# A nanobody against a predicted phage protein

The starting design is a nanobody of 121 residues, and modelling cannot say with confidence where it sits on its target, the product of a predicted open reading frame from an unclassified Caudoviricetes phage. All structures and binding outcomes here come from computation, not from measurement.

The target, possibly one domain of a larger protein: MNHKFPLQKHTFGSSKAAEALADIVSEYGSKHLCAKVSKFLTEHNAMLHQVNNIPDVHVRLALINMIGDKIKASHMKNWPERVVTYTKNVAQAQVKRYRESDEAIVADDIARINRARAAREAARKEESNEA

The starting binder: QVQLQESGGGLEQPGGSLRLSCATSGVLSSLDMIGWYRQAPGKQRELVATFISNYPPEYADFVEGRFTISRDNAKNTVYLQMNGLRPEDTAVYYCHAFRIDLEEGRIYNYWGQGTQVTVSS

Predicted complex (target, then binder):
Amino acid sequence: MNHKFPLQKHTFGSSKAAEALADIVSEYGSKHLCAKVSKFLTEHNAMLHQVNNIPDVHVRLALINMIGDKIKASHMKNWPERVVTYTKNVAQAQVKRYRESDEAIVADDIARINRARAAREAARKEESNEA
Amino acid sequence: QVQLQESGGGLEQPGGSLRLSCATSGVLSSLDMIGWYRQAPGKQRELVATFISNYPPEYADFVEGRFTISRDNAKNTVYLQMNGLRPEDTAVYYCHAFRIDLEEGRIYNYWGQGTQVTVSS
Repeated sequence: MNHKFPLQKHTFGSSKAAEALADIVSEYGSKHLCAKVSKFLTEHNAMLHQVNNIPDVHVRLALINMIGDKIKASHMKNWPERVVTYTKNVAQAQVKRYRESDEAIVADDIARINRARAAREAARKEESNEA
Repeated sequence: QVQLQESGGGLEQPGGSLRLSCATSGVLSSLDMIGWYRQAPGKQRELVATFISNYPPEYADFVEGRFTISRDNAKNTVYLQMNGLRPEDTAVYYCHAFRIDLEEGRIYNYWGQGTQVTVSS
């Protein structure tokens, strides 16, 4: 019991969630478990990355959220329960990273729409004053 | 694996109506997204209207309430009712579907061949 399977701190990414997952997976001493976790997270991030190729930001955001909502324990069948929990945390951190970028774009779009609406209302009011 | 077949395009006058259909070879409810894009000559392909999962449909701003997307899961068909047509609606309209496979970690995009819509003054 003196040696763990050694994992680099950032094996599953650089987030605090990914560092915690590396610690948890190290405790099991299984190269097969590590490979399965790495494969799942790599494929999950690749799906999110592909969504970035969709030009409409509202569609991208909806698909990003759907990818996050589809994470189920059945995709991690026979994994230790702690590994499932911490892997879900890393997967959700991946979703959050992509979601935050698109949420900022949507917020900017809403602000532009509201300014244009206010300008049209001001112009309409000025027209009625000239009658 | 999923095949999309558009129909219903044609020539219309401004203010007219057309109904586009997209028949799918697979189960419509198994798709994570299905809808319509369009592309005018020399322009980029752009979203028109789409369903994403079971959420209310999304429309592009230029639709301005003139188009309505609908679906019939029993017939595995998606429709685009186009009313109040304008010359700027002239484009090839493409059916598009998107499916997420978490088991394989893959995303599948499917496109139809397109159907021409022409609105002439």

Residues are numbered sequentially along each chain, not by an antibody scheme. Every change is in the binder, whose variable loops are CDR1, CDR2 and CDR3. Each mutant is built from and compared with the current lead, initially the starting design.

## Across the CDR loops

Does T50K with G105S improve binding, or is it a liability? It is a predicted liability. The mutant puts a long, positively charged side chain in CDR2 and replaces a flexible CDR3 glycine with serine. Neither design is placed reliably, so contacts cannot explain the drop.

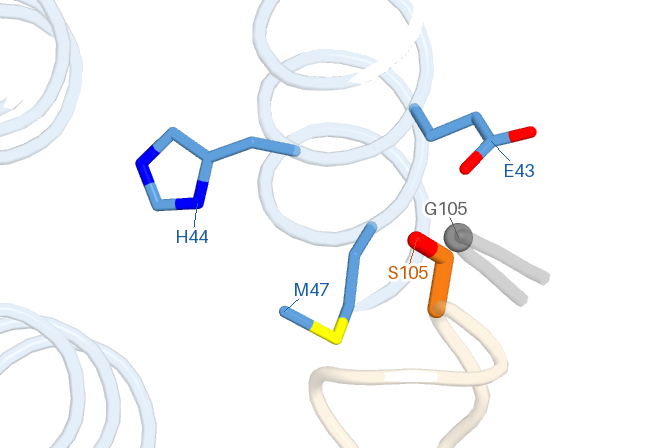
G105S near target E43, H44 and M47, with the old side chain in gray, the new one in orange and target residues in blue. In every panel, a dashed line is a polar contact in that particular model; the discussion ignores those that don't recur across predictions.

Could L102Y with I107Y give the binder a tighter hold? No, the modelled hold is looser. Two aliphatic CDR3 residues become larger aromatic ones with polar tips. The added bulk may be hard to accommodate, but the pose is too uncertain to show it.

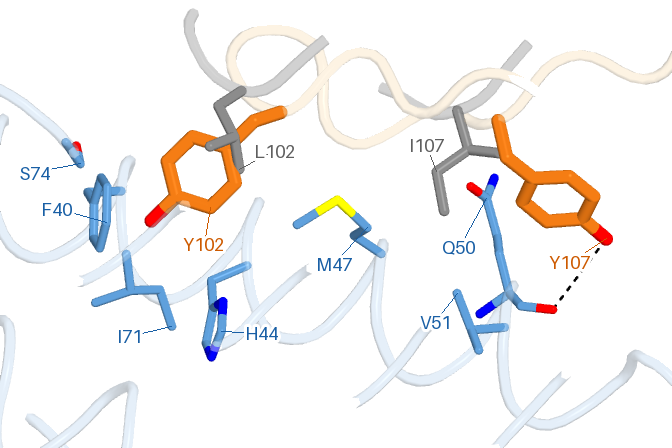
L102Y and I107Y with target residues including H44, M47, Q50 and V51.

Could Y55M boost affinity for the target? No, it is expected to reduce it. Methionine removes both a ring and a hydroxyl from CDR2. Either could matter, though there are no dependable contacts to judge by.

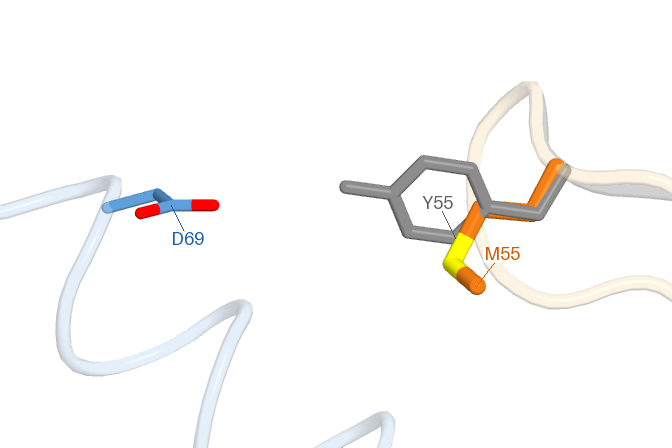
Y55M shown with target D69.

What is the verdict on M33V with R106V: tighter, looser or the same? About the same, by prediction, and the changes are not carried forward. A CDR1 side chain gets shorter and CDR3 loses a positive charge, while the binder's placement stays unresolved.

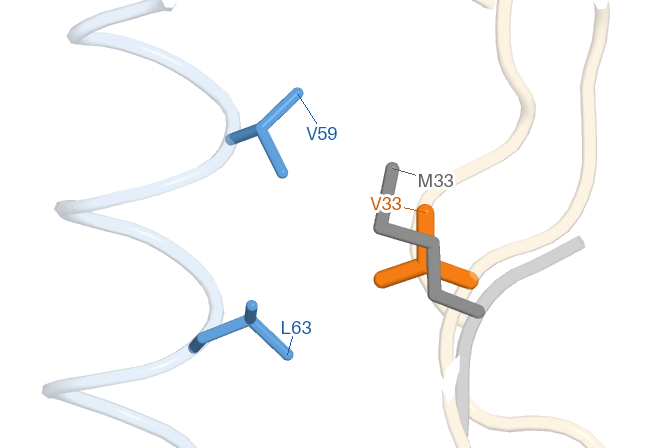
M33V shown with target V59 and L63.

I100D with G105N: keep or toss? Toss, since computed binding worsens. Both changes make CDR3 more polar, and one swaps a hydrophobic side chain for a negative charge. Burying that charge could be costly, but without a trustworthy pose this is conjecture.

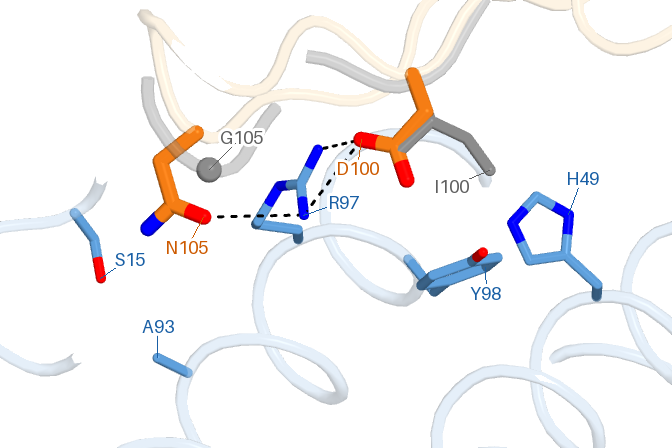
I100D and G105N, with the old binder laid onto the new pose, near target S15, H49, A93, R97 and Y98.

Does L102W with E104H help binding or hurt it? It is predicted to hurt. CDR3 gains a bulky indole and trades an acid for histidine. The binder still has no settled position, so the cause remains open.

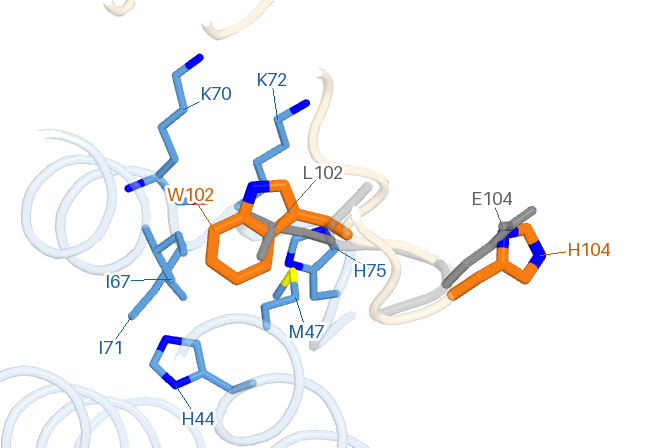
L102W and E104H with target residues including M47, I67, K70 and H75.

Could T50V with I100T tighten the binder's grip? No, the computed grip loosens. Position 50 in CDR2 exchanges a hydroxyl for a methyl, while position 100 in CDR3 becomes smaller and more polar. Both mutants that replace I100 fare worse, hinting that it is useful, but each carries a second change.

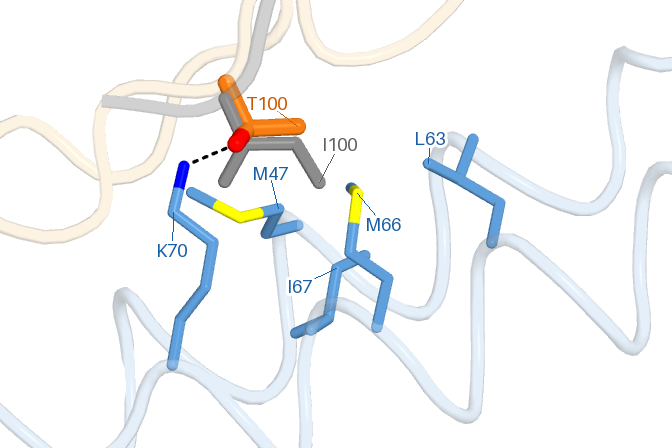
I100T among target M47, L63, M66, I67 and K70.

Could M33Y with F98H raise affinity? No, predicted affinity falls. CDR1 gains an aromatic ring, and a hydrophobic ring in CDR3 gives way to a smaller, polar one. No reliable contacts are available to separate their effects.

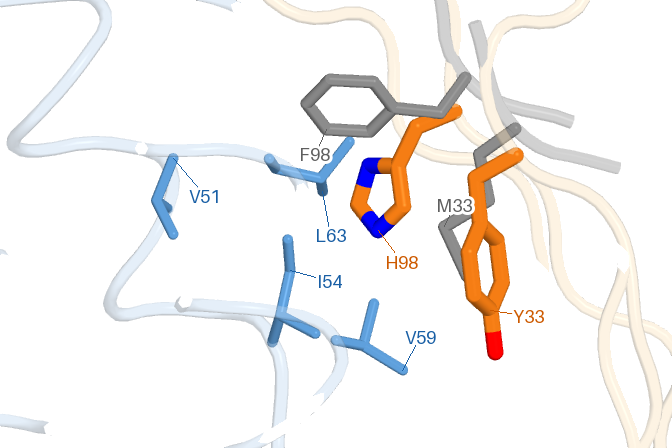
F98H and M33Y with target V51, I54, V59 and L63.

Is binding tighter, looser or the same with F98L and I107L? Far tighter in the prediction, and this mutant becomes the current lead. The binder now takes a definite position against the target's helices. In CDR3, L107 rests on target M47, Q50 and V51 and makes a backbone hydrogen bond to Q50, while L98 just grazes target L63.

Both positions stay hydrophobic, so the gain plausibly comes from shape: leucine is smaller than phenylalanine and branches farther from the backbone than isoleucine. Neither change can be credited alone.

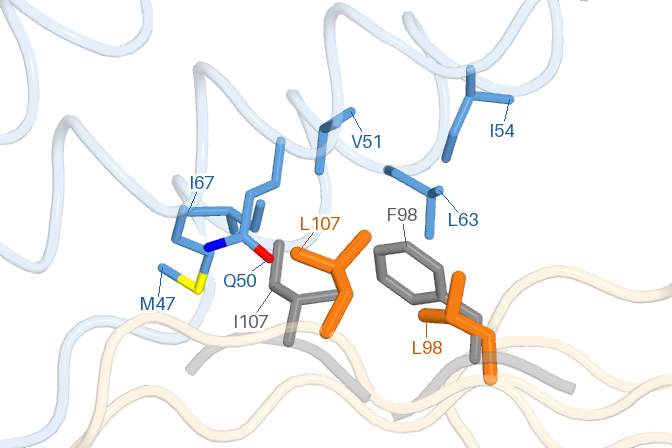
I107L and F98L with target M47, Q50, V51, I54, L63 and I67.

## Position 55 in CDR2

Y55F: keep or toss? Toss, as predicted binding is far worse. In the current lead, Y55 lies against target A62 and M66 and hydrogen bonds to target D69 and the M66 backbone. Phenylalanine lacks only the hydroxyl, yet the binder can no longer be placed reliably. This suggests that those polar contacts help anchor the current lead.

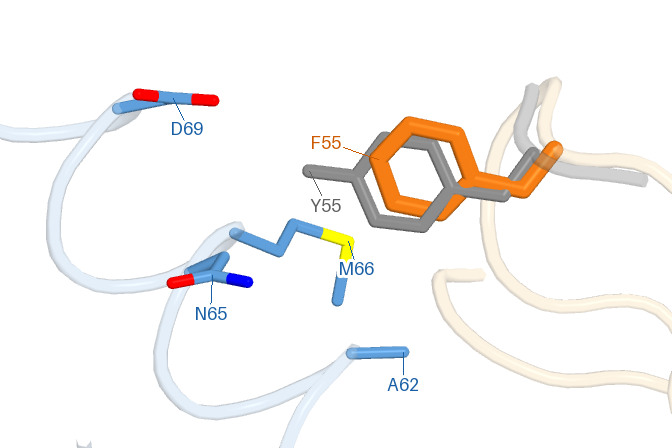
Y55F beside target A62, N65, M66 and D69.

Is Y55G an improvement or a liability? A liability for modelled binding. Glycine gives up the tyrosine's packing and hydrogen bonds and makes no lasting contact, although binder framework residue L47 now meets target D56. Removing the whole side chain costs less than removing the hydroxyl, which the contacts do not readily explain.

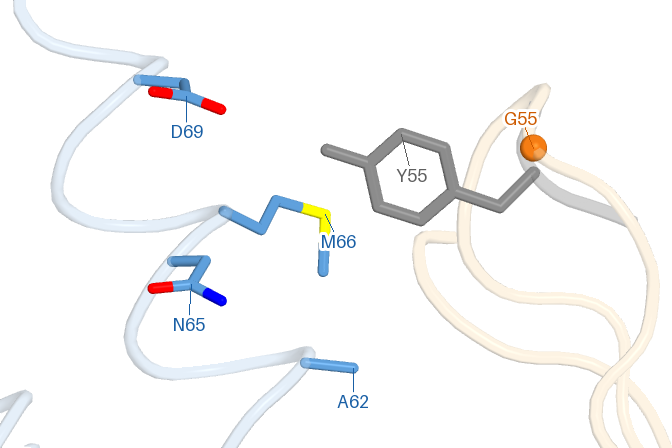
Y55G beside target A62, N65, M66 and D69.

## CDR1 and the middle of CDR3

Could D32I with G105R give a firmer hold? No, the predicted hold is much looser, and the pose becomes uncertain. In the current lead, D32 sits against target M66 and forms a salt bridge with target K70, while G105 only brushes target E43, A46, M47 and Q50. Isoleucine cannot form that bridge, and arginine adds charge and bulk near a methionine. Either change could be responsible.

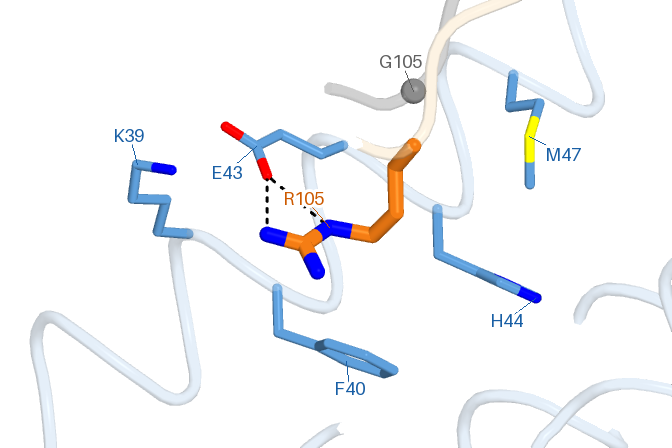
G105R near target K39, F40, E43, H44 and M47.

Could G105F boost affinity? Yes, it is expected to, and the mutant becomes the current lead. Where glycine made only glancing contact, the ring nestles against target F40, E43, H44 and M47. Binder L47 also gains packing on target D56, and binder L98 on target L63. The likely reason for the gain is that phenylalanine covers a partly aromatic, hydrophobic patch that glycine left open.

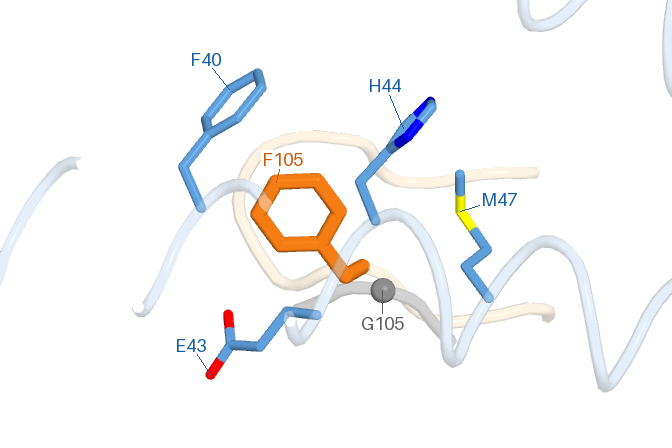
G105F with target F40, E43, H44 and M47.

What is the verdict on L102M with R106L? Computed binding is about the same, so the current lead stays. Binder M102 keeps leucine's contacts with target M47 and K70 and adds I67 and H75, but binder Y55 loses its hydrogen bond to the target M66 backbone. These effects may offset each other. Position 106 only skims target M47 with either side chain, which fits its apparent tolerance of valine earlier.

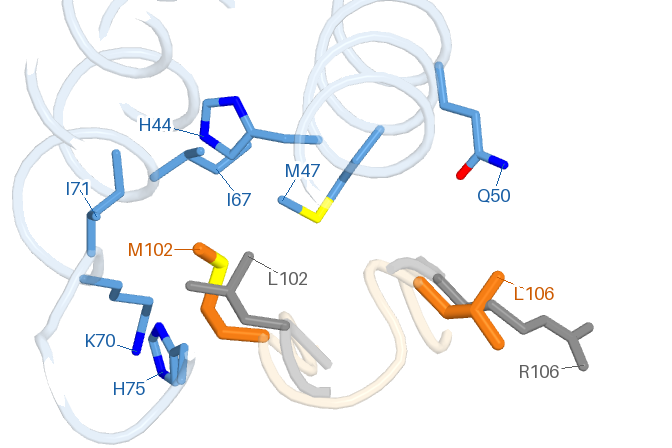
L102M and R106L with target residues including M47, I67, K70 and H75.

## Around target V59 and M66

T50M: keep or toss? Toss, because modelled binding weakens. Threonine lightly touches target V59, whereas the longer methionine finds no stable partner. Binder I52 also loses its packing on target L63, and binder Y55 loses both its contact with target A62 and its bond to the M66 backbone. A long side chain here may disturb how the rest of CDR2 sits.

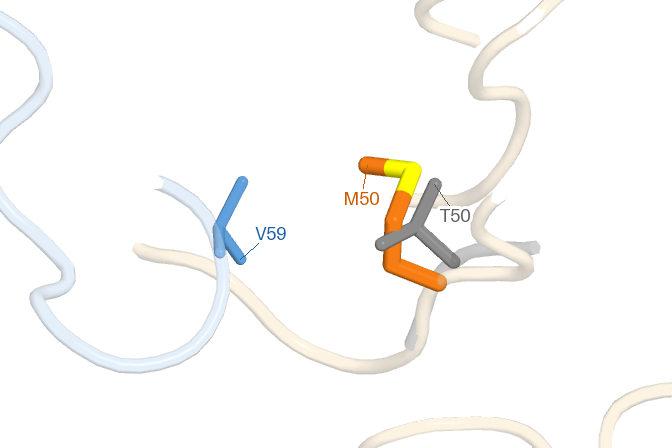
T50M shown with target V59.

Does D32N with E58I improve binding, or is it a liability? It improves predicted binding, and both changes enter the current lead. Binder E58 scarcely reached target H58, but I58 packs against both H58 and V59. Binder N32 stays on target M66 without the salt bridge to K70. Elsewhere, binder M33 leaves target L63, and binder Y55 loses its packing and hydrogen bond with target M66.

Isoleucine plausibly suits this nonpolar spot better than an acid does, especially near target D56. The two changes are not tested separately, however.

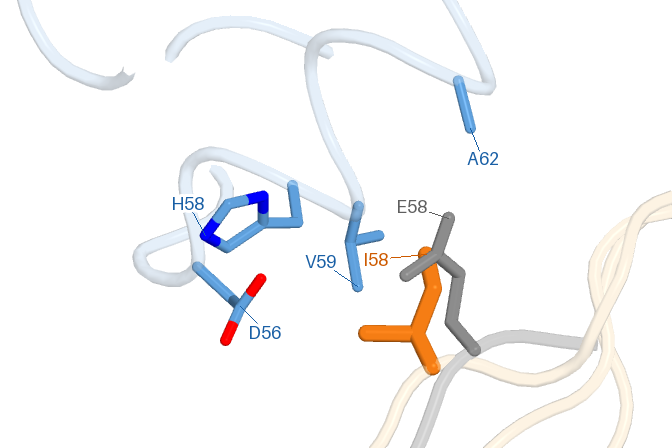
E58I with target D56, H58, V59 and A62.

## Around target F40 and H75

Could L102Q with F105M strengthen the hold? No, the predicted hold is looser. Binder Q102 retains contact with target K70 and the backbone hydrogen bond to H75, but loses M47. Binder M105 still covers target F40, E43, H44 and M47, yet misses H75, which F105 reaches in the current lead. A more polar residue at 102 and a flexible chain at 105 may both thin the hydrophobic packing.

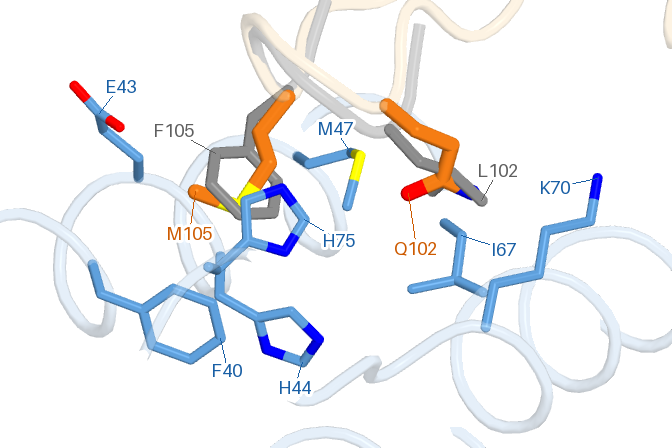
F105M and L102Q with target residues including F40, H44, M47, K70 and H75.

Could I52L with F105W increase affinity? No, it is predicted to decrease it. Binder W105 touches the same target residues as phenylalanine, while L52 keeps target L63 but loses V59 and A62. Binder L98, L102 and L107 also lose packing on target L63, M47 and V51, respectively. The larger ring may displace CDR3, or the altered branching at 52 may loosen the fit.

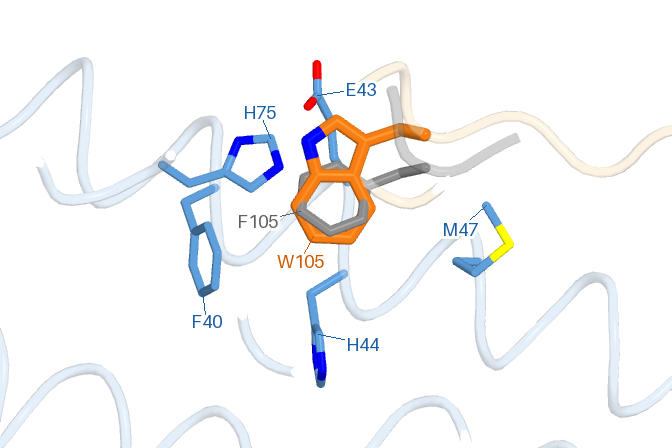
F105W with target F40, E43, H44, M47 and H75.

## The whole interface

The best design overall carries D32N, E58I, F98L, G105F and I107L. Its predicted binding is far better than that of the starting design, and its modelled interface is moderately confident.

Its sequence: QVQLQESGGGLEQPGGSLRLSCATSGVLSSLNMIGWYRQAPGKQRELVATFISNYPPIYADFVEGRFTISRDNAKNTVYLQMNGLRPEDTAVYYCHALRIDLEEFRLYNYWGQGTQVTVSS

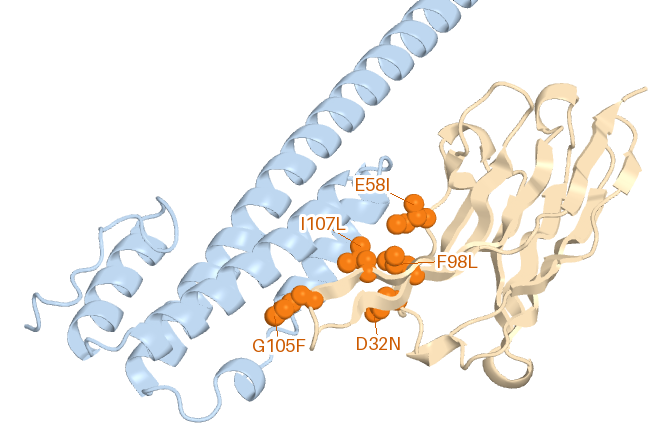
The final complex, with the target in pale blue, the binder in pale orange and side chains that differ from the start as orange spheres.

What does this target want from a binder? The predictions favor well-fitted hydrophobic side chains laid across its helices. In CDR3, that means phenylalanine at 105 against target F40, E43, H44, M47 and H75, the one gain traced to a single change. It also means leucines at 98 and 107, the first on target L63 and the second on Q50 and V51. Binder I100 covers target I67, while L102 meets target M47 and K70 and hydrogen bonds through its backbone to H75. Methionine appears acceptable at 102.

In CDR2, the predictions favor isoleucine at 52, on target V59, A62 and L63, and at 58, on target H58 and V59. Tyrosine at 55 outperforms every replacement tried, although its final packing is only with target A62. Binder N32, M33 and L47 complete the interface at target M66, V59 and D56, respectively, and a salt bridge from position 32 appears dispensable.

The clearest things to avoid, by these predictions, are replacing binder Y55 and putting methionine at 50. With less certainty, because the changes come in pairs, they also disfavor polar residues at 100, glutamine or large aromatics at 102, and exchanging F105 for methionine or tryptophan.